# Varying a minibinder against a Hyphomicrobiales DNA methylase

The target is a DNA methylase from Hyphomicrobiales, or possibly one domain of it.

Target sequence: MSSGYHKRPGTTVSTQLARDLRKRMTRHEAKLWVALRRLRPAGFTFRRQVPIGPYVVDFACLKARLVVEVDGSQHGFDAHRAEDRLRDTWLAERGFLVARFWNYQVDRELGSVMDTIFARLTEPRAPSPSL

Starting minibinder: MPEEEVAERIAAFIKNRSHLLELLDLAPYLSPSVERKVLKLARERGYDEKQAYIVLSLFRVVKARQ

Structure prediction before any mutation:
Amino acid sequence: MSSGYHKRPGTTVSTQLARDLRKRMTRHEAKLWVALRRLRPAGFTFRRQVPIGPYVVDFACLKARLVVEVDGSQHGFDAHRAEDRLRDTWLAERGFLVARFWNYQVDRELGSVMDTIFARLTEPRAPSPSL
Amino acid sequence: MPEEEVAERIAAFIKNRSHLLELLDLAPYLSPSVERKVLKLARERGYDEKQAYIVLSLFRVVKARQ
Repeated sequence: MSSGYHKRPGTTVSTQLARDLRKRMTRHEAKLWVALRRLRPAGFTFRRQVPIGPYVVDFACLKARLVVEVDGSQHGFDAHRAEDRLRDTWLAERGFLVARFWNYQVDRELGSVMDTIFARLTEPRAPSPSL
Repeated sequence: MPEEEVAERIAAFIKNRSHLLELLDLAPYLSPSVERKVLKLARERGYDEKQAYIVLSLFRVVKARQ
């Protein structure tokens, strides 16, 4: 006789996955995301939770090869800084620049954060490796 | 806001990259006349012409979507 397996059409795992992805974005990341979207009309489209090689970065503008990361209080731990350096080096070898900000900068210095990001988007840089 | 003031603020941003969020609120005042003044100021001050074009392109598109 047939198995007892039942699958209901329309029920998907994607709803739970979407909730899990939303839980990964802190309120500081959400605040920065709203600001980054203001640059989209000029052709600077950011994506969030972007896979680049073995890493998933907070935000990336792939056209400009710019990664933006928001760090919490863990930034002061030496082990996390070493991992950040390895990630940043790996990304730099592939033409990506990493701009990293503290939560408090996003909270209290958002204007300066955005000024820095725009400068990174628009400043001349050394030639990137060909892909 | 007078066109010279808008042009001066945008030109200063091309050099200093400060106050982007406040300056995006100036997009409604952008006009071909303001753009010409910005480019004239950039040229007089020796600013990078590519950067001036990028900044003006941002403001132009922001104005169109306001």

All structures and effects described here are a model's predictions, and none has been verified by experiment.

## Step 1: S18T

In silico, S18T should leave affinity for the target about the same. The replacement adds a methyl group to a binder loop, but neither version settles into a reliable position on the target, so there are no contacts to compare. The starting design remains the incumbent, the best design so far.

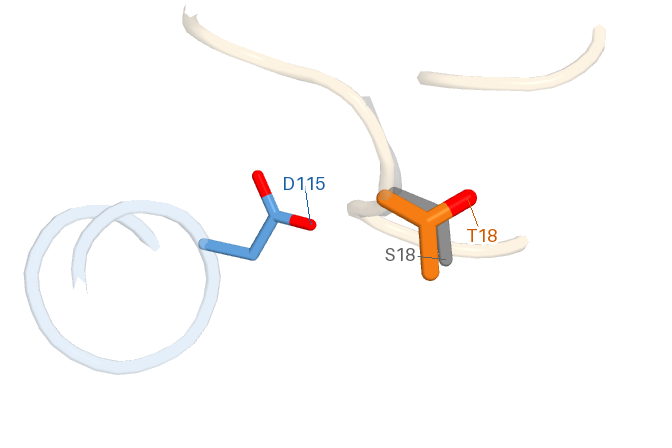
S18T near target D115, with the old side chain in gray, the new one in orange and the target in blue. Each close-up shows one of several predicted models, with close polar atoms joined by dashes; only those that persist from model to model count as bonds in the text.

## Step 2: Q51Y

As far as predicted binding goes, Q51Y is beneficial. The binder now takes up a definite position, with Y51 on its fourth helix grazing target F118 and T122. An aromatic ring may suit that patch better than a polar amide, though such light contact is a thin explanation. This variant becomes the incumbent.

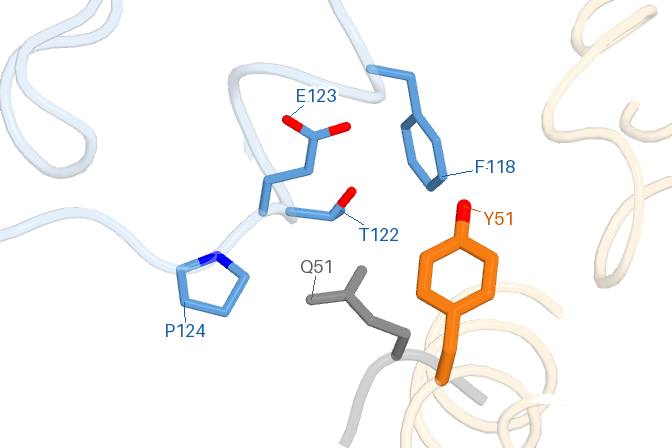
Q51Y with target F118, T122, E123 and P124.

## Step 3: D25Q/V61Y

Let's talk about D25Q/V61Y. The pair is predicted to hurt binding. In the incumbent, binder D25 forms a salt bridge with target R38, and binder V61 brushes target P41. The variant cannot be placed reliably. Glutamine gives up the negative charge and tyrosine adds considerable bulk, so either could be responsible.

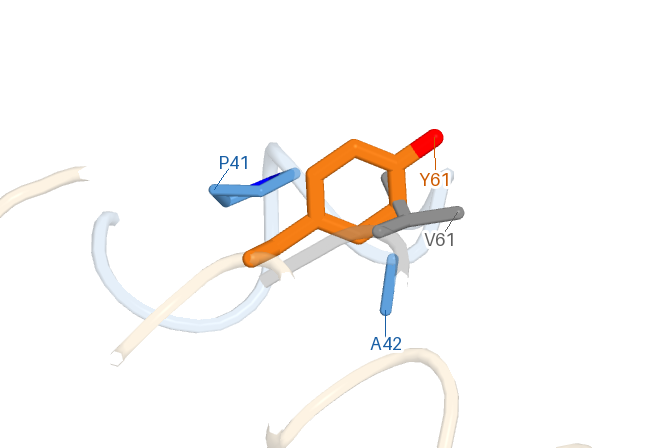
V61Y beside target P41 and A42.

## Step 4: Y51R

Introduce Y51R and what you get is a decline in modelled binding. A ring that skims target F118 and T122 becomes a flexible, charged chain, and the binder's position turns uncertain again. Like glutamine, arginine may be too polar here. Y51 stays.

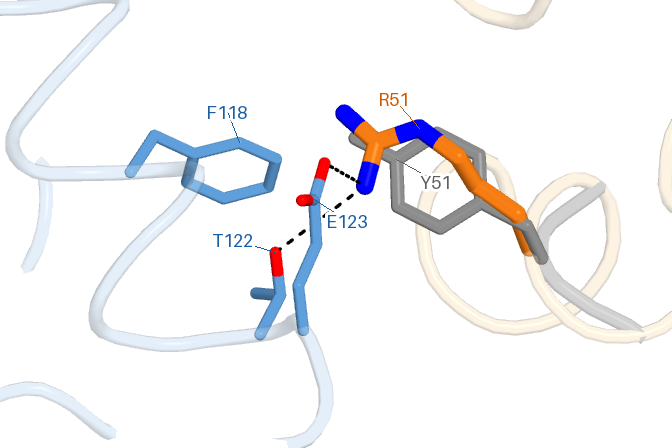
Y51R with target F118, T122 and E123.

## Step 5: F13I/L58M

In silico, F13I/L58M should lower affinity. F13, on the binder's first helix, rests against target F118, whereas the smaller I13 finds no lasting partner. On the binder's fourth helix, L58 meets target A42, F44 and F118, and M58 lets go of A42. Lost nonpolar packing is a plausible cause, but the cost cannot be assigned to either replacement. Neither is kept.

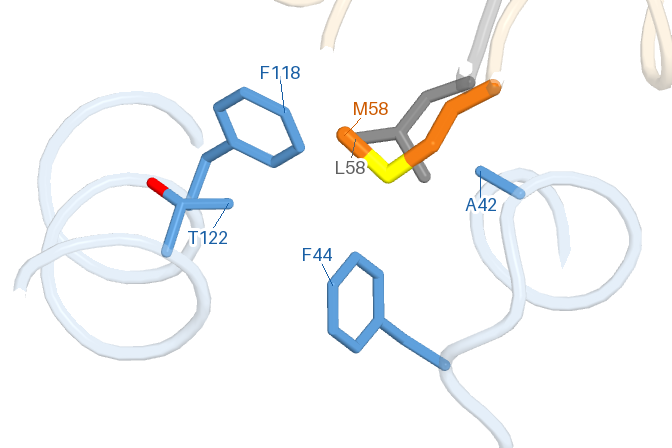
L58M among target A42, F44, F118 and T122.

## Step 6: L24F/L58A

For binding to the target, L24F/L58A is expected to be detrimental. L24, on the binder's second helix, lies against target R38, while binder L58 covers target A42, F44 and F118. Enlarging the first and shrinking the second leaves no dependable binding arrangement. Crowding at 24, a gap at 58 or both could explain it, and the incumbent stands.

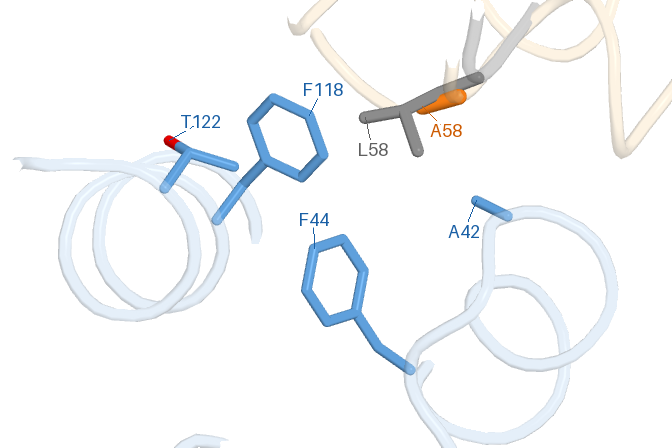
L58A with target A42, F44, F118 and T122.

## Step 7: V61A

Let's turn to V61A. It helps predicted binding by a large margin. Valine only brushes target P41, yet the smaller alanine sits snugly against it. Binder Y51 also settles onto target F118 and T122, although binder L58 loses target F44. Trimming the side chain probably lets the fourth helix seat more closely, and alanine favors a helix more than valine does. V61A joins Q51Y in the incumbent.

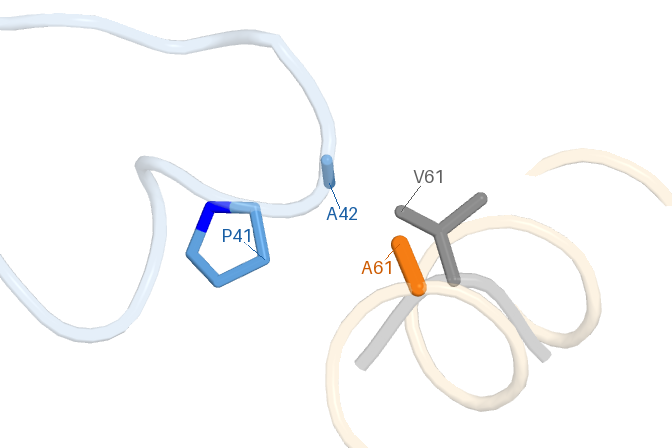
V61A next to target P41 and A42.

## Step 8: L20M

Introduce L20M and the computed result is weaker binding. Both versions of this binder residue make a backbone hydrogen bond to target D115 and lean on target F118, so the contacts do not explain the decline. Methionine's greater flexibility may carry a cost. L20 stays.

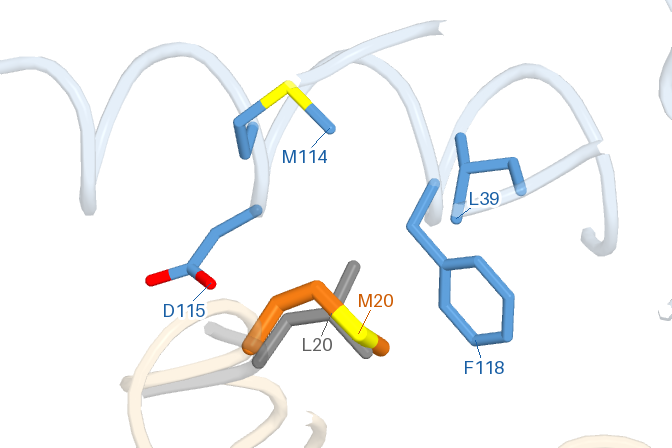
L20M with target L39, M114, D115 and F118.

## Step 9: L21F

In silico, L21F should reduce affinity. Binder L21 nestles against target L110 and M114, while the phenylalanine keeps M114 but trades L110 for target A35 and R38. Binder L20 gains target M114, but binder Y51 and A61 lose their packing against target F118 and P41, respectively. The larger ring seems to shift the binder at the fourth helix's expense, and it is not carried forward.

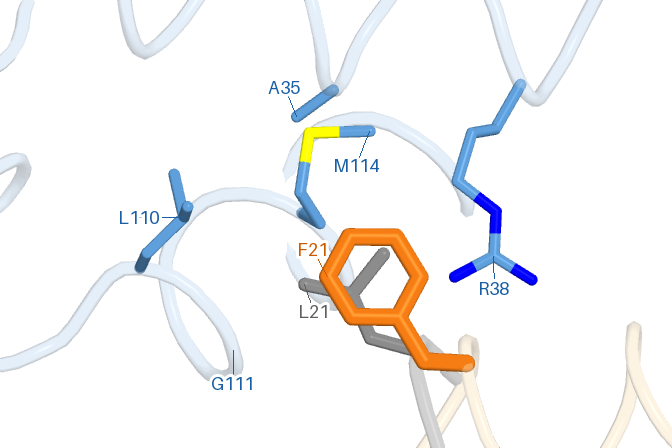
L21F among target A35, R38, L110, G111 and M114.

## Step 10: L24A

As far as modelled binding goes, L24A is severely detrimental. Binder L24 lies along target R38, and with alanine there the binder has no trustworthy placement. Arginine has a hydrocarbon stretch beneath its charged tip, which leucine can cover and a lone methyl group probably cannot. The incumbent keeps L24.

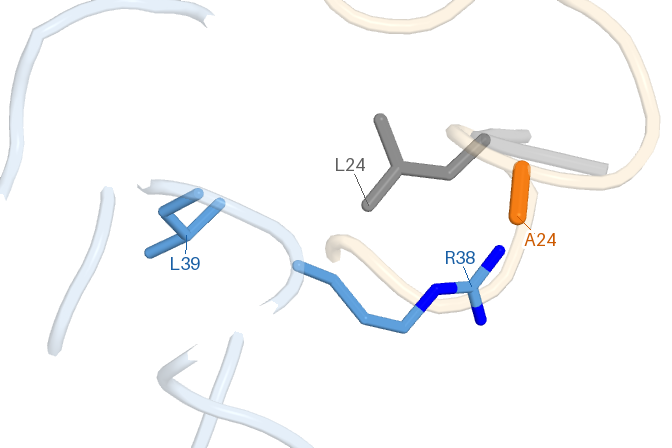
L24A with target R38 and L39, the variant laid onto the earlier design's pose.

## Step 11: R17I

Let's look at R17I. It is expected to hurt binding. R17, in a binder loop, only skims target D115 and E123. Isoleucine presses against target D115, F118 and A119, and binder L20 picks up target M114. The extra packing may fail to make up for removing a positive charge near two acidic residues. R17 stays.

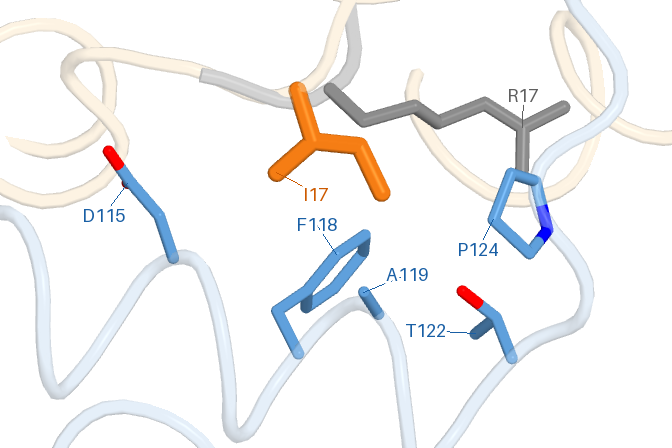
R17I with target D115, F118, A119, T122 and P124, the old binder laid onto the new pose.

## Step 12: S18T/L58V

Introduce S18T/L58V and what you get is an improvement in predicted binding. Binder T18 grazes target D115 just as serine does, and binder V58 retains target A42 and F118. Elsewhere, binder L20 gains target M114, while binder Y51 eases away from target F118 and T122.

A more compact residue at 58 may let the interface resettle. S18T alone is neutral in step 1, but that binder has no reliable position, so the credit here stays with the pair. Both replacements enter the incumbent.

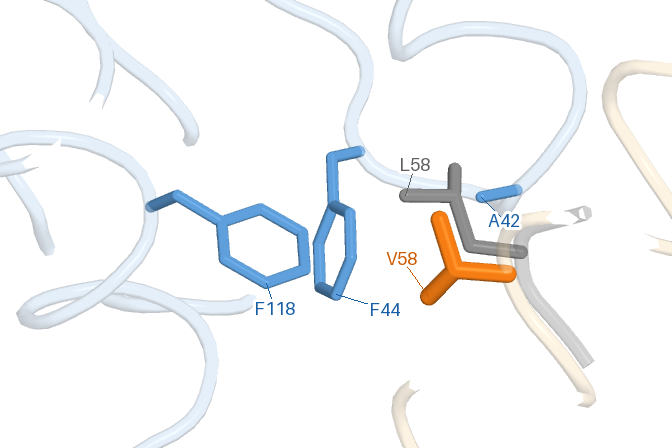
L58V with target A42, F44 and F118.

## Step 13: F59L

In silico, F59L should raise affinity. Neither side chain at binder position 59 keeps up any contact with the target, but binder L24 now reaches target L39 as well as R38. The effect is presumably indirect, perhaps through the way the binder's helices fit together. This variant becomes the incumbent.

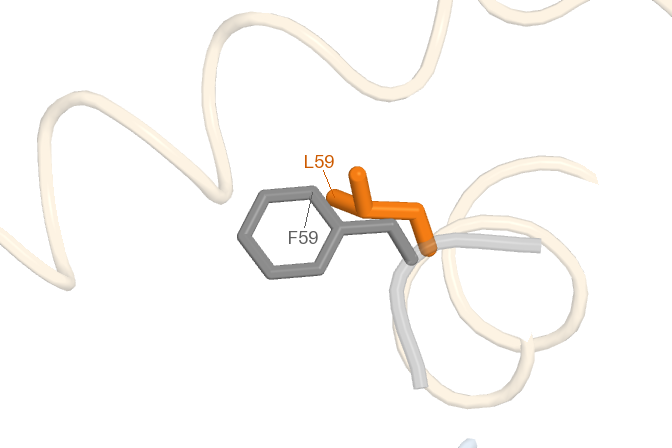
F59L, with no target residue close enough to be drawn.

## Step 14: L24W

Where computed binding is concerned, L24W is highly detrimental. Tryptophan keeps leucine's partners, target R38 and L39, adds target A42 and F118, and hydrogen bonds to the R38 backbone. However, binder L21 loses target L110 and binder A61 loses target A42. The bulky ring may make its own contacts by prying others apart. L24 stays.

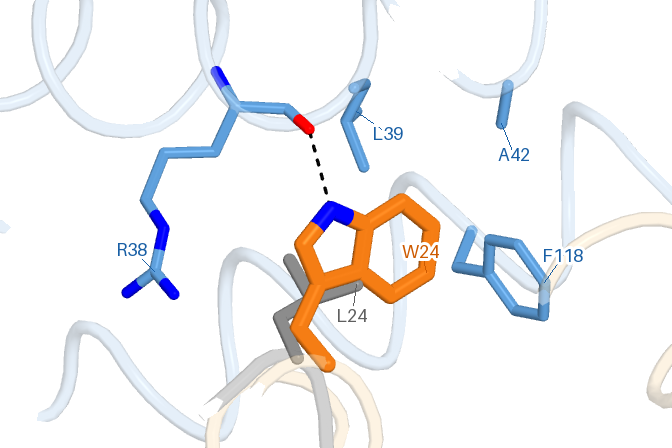
L24W among target R38, L39, A42 and F118.

## Step 15: Y51V

Let's talk about Y51V. It makes little difference to predicted binding. Binder Y51 is only in glancing contact with target F118 and T122, and valine has no consistent partner. The tyrosine that helps in step 2 may matter less now that the rest of the interface has changed. The incumbent is retained.

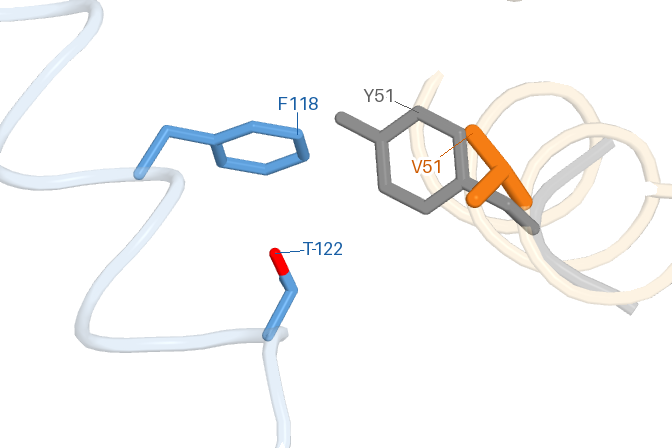
Y51V beside target F118 and T122.

## Step 16: I54S

Introduce I54S and you get essentially no shift in modelled binding. Binder I54 rests on target T122, and the small, polar serine gives up that contact, which suggests it contributes little. The incumbent is unchanged.

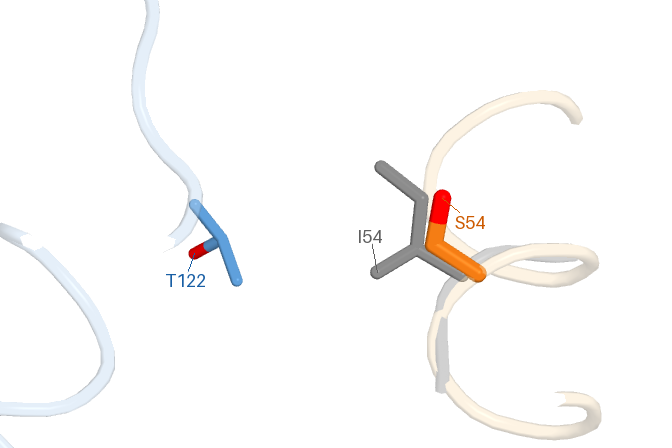
I54S beside target T122.

## The best design

The top-ranked variant is the one from step 13, carrying S18T/Q51Y/L58V/F59L/V61A. It is predicted to bind far better than the starting design, with a confidently modelled interface.

Final sequence: MPEEEVAERIAAFIKNRTHLLELLDLAPYLSPSVERKVLKLARERGYDEKYAYIVLSVLRAVKARQ

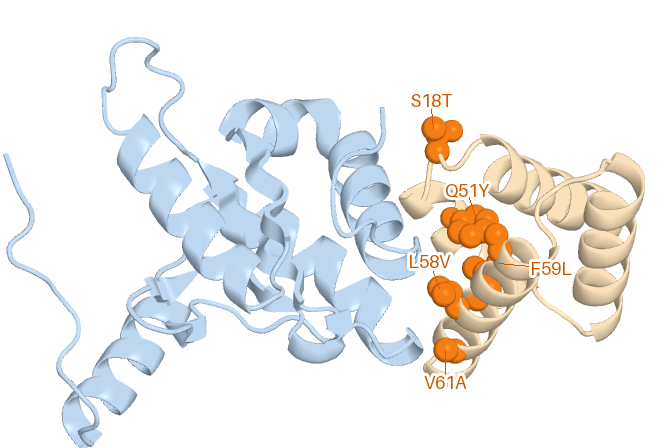
The whole final complex, with the target in pale blue, the binder in pale orange and side chains that differ from the start as orange spheres.

## What this target wants from a binder

The predictions favor a closely fitted nonpolar surface. Binder F13, L20 and V58 gather around target F118, with V58 also meeting target A42. Binder L21 covers target L110 and M114, and binder L24 lies against target R38 and L39. Leucine beats every alternative tried at 20, 21 and 24. Position 24 is especially sensitive, with large predicted losses for both alanine and tryptophan.

Opposite target P41, which binder R65 also contacts, the predictions favor a small alanine at 61. They also prefer leucine to phenylalanine at binder position 59, away from the target, and favor T18 and V58 as a pair. Binder positions 51 and 54 each tolerate a smaller residue in the final design.

Polar contacts complete the modelled interface. Binder R17 and D25 form salt bridges with target E123 and R38, respectively, and the backbones of binder H19 and L20 hydrogen bond to target D115. The predictions favor keeping both charges, although D25 is never replaced on its own. They disfavor trading R17 for nonpolar packing or adding aromatic bulk at 21 or 24, even when the new side chain touches more of the target.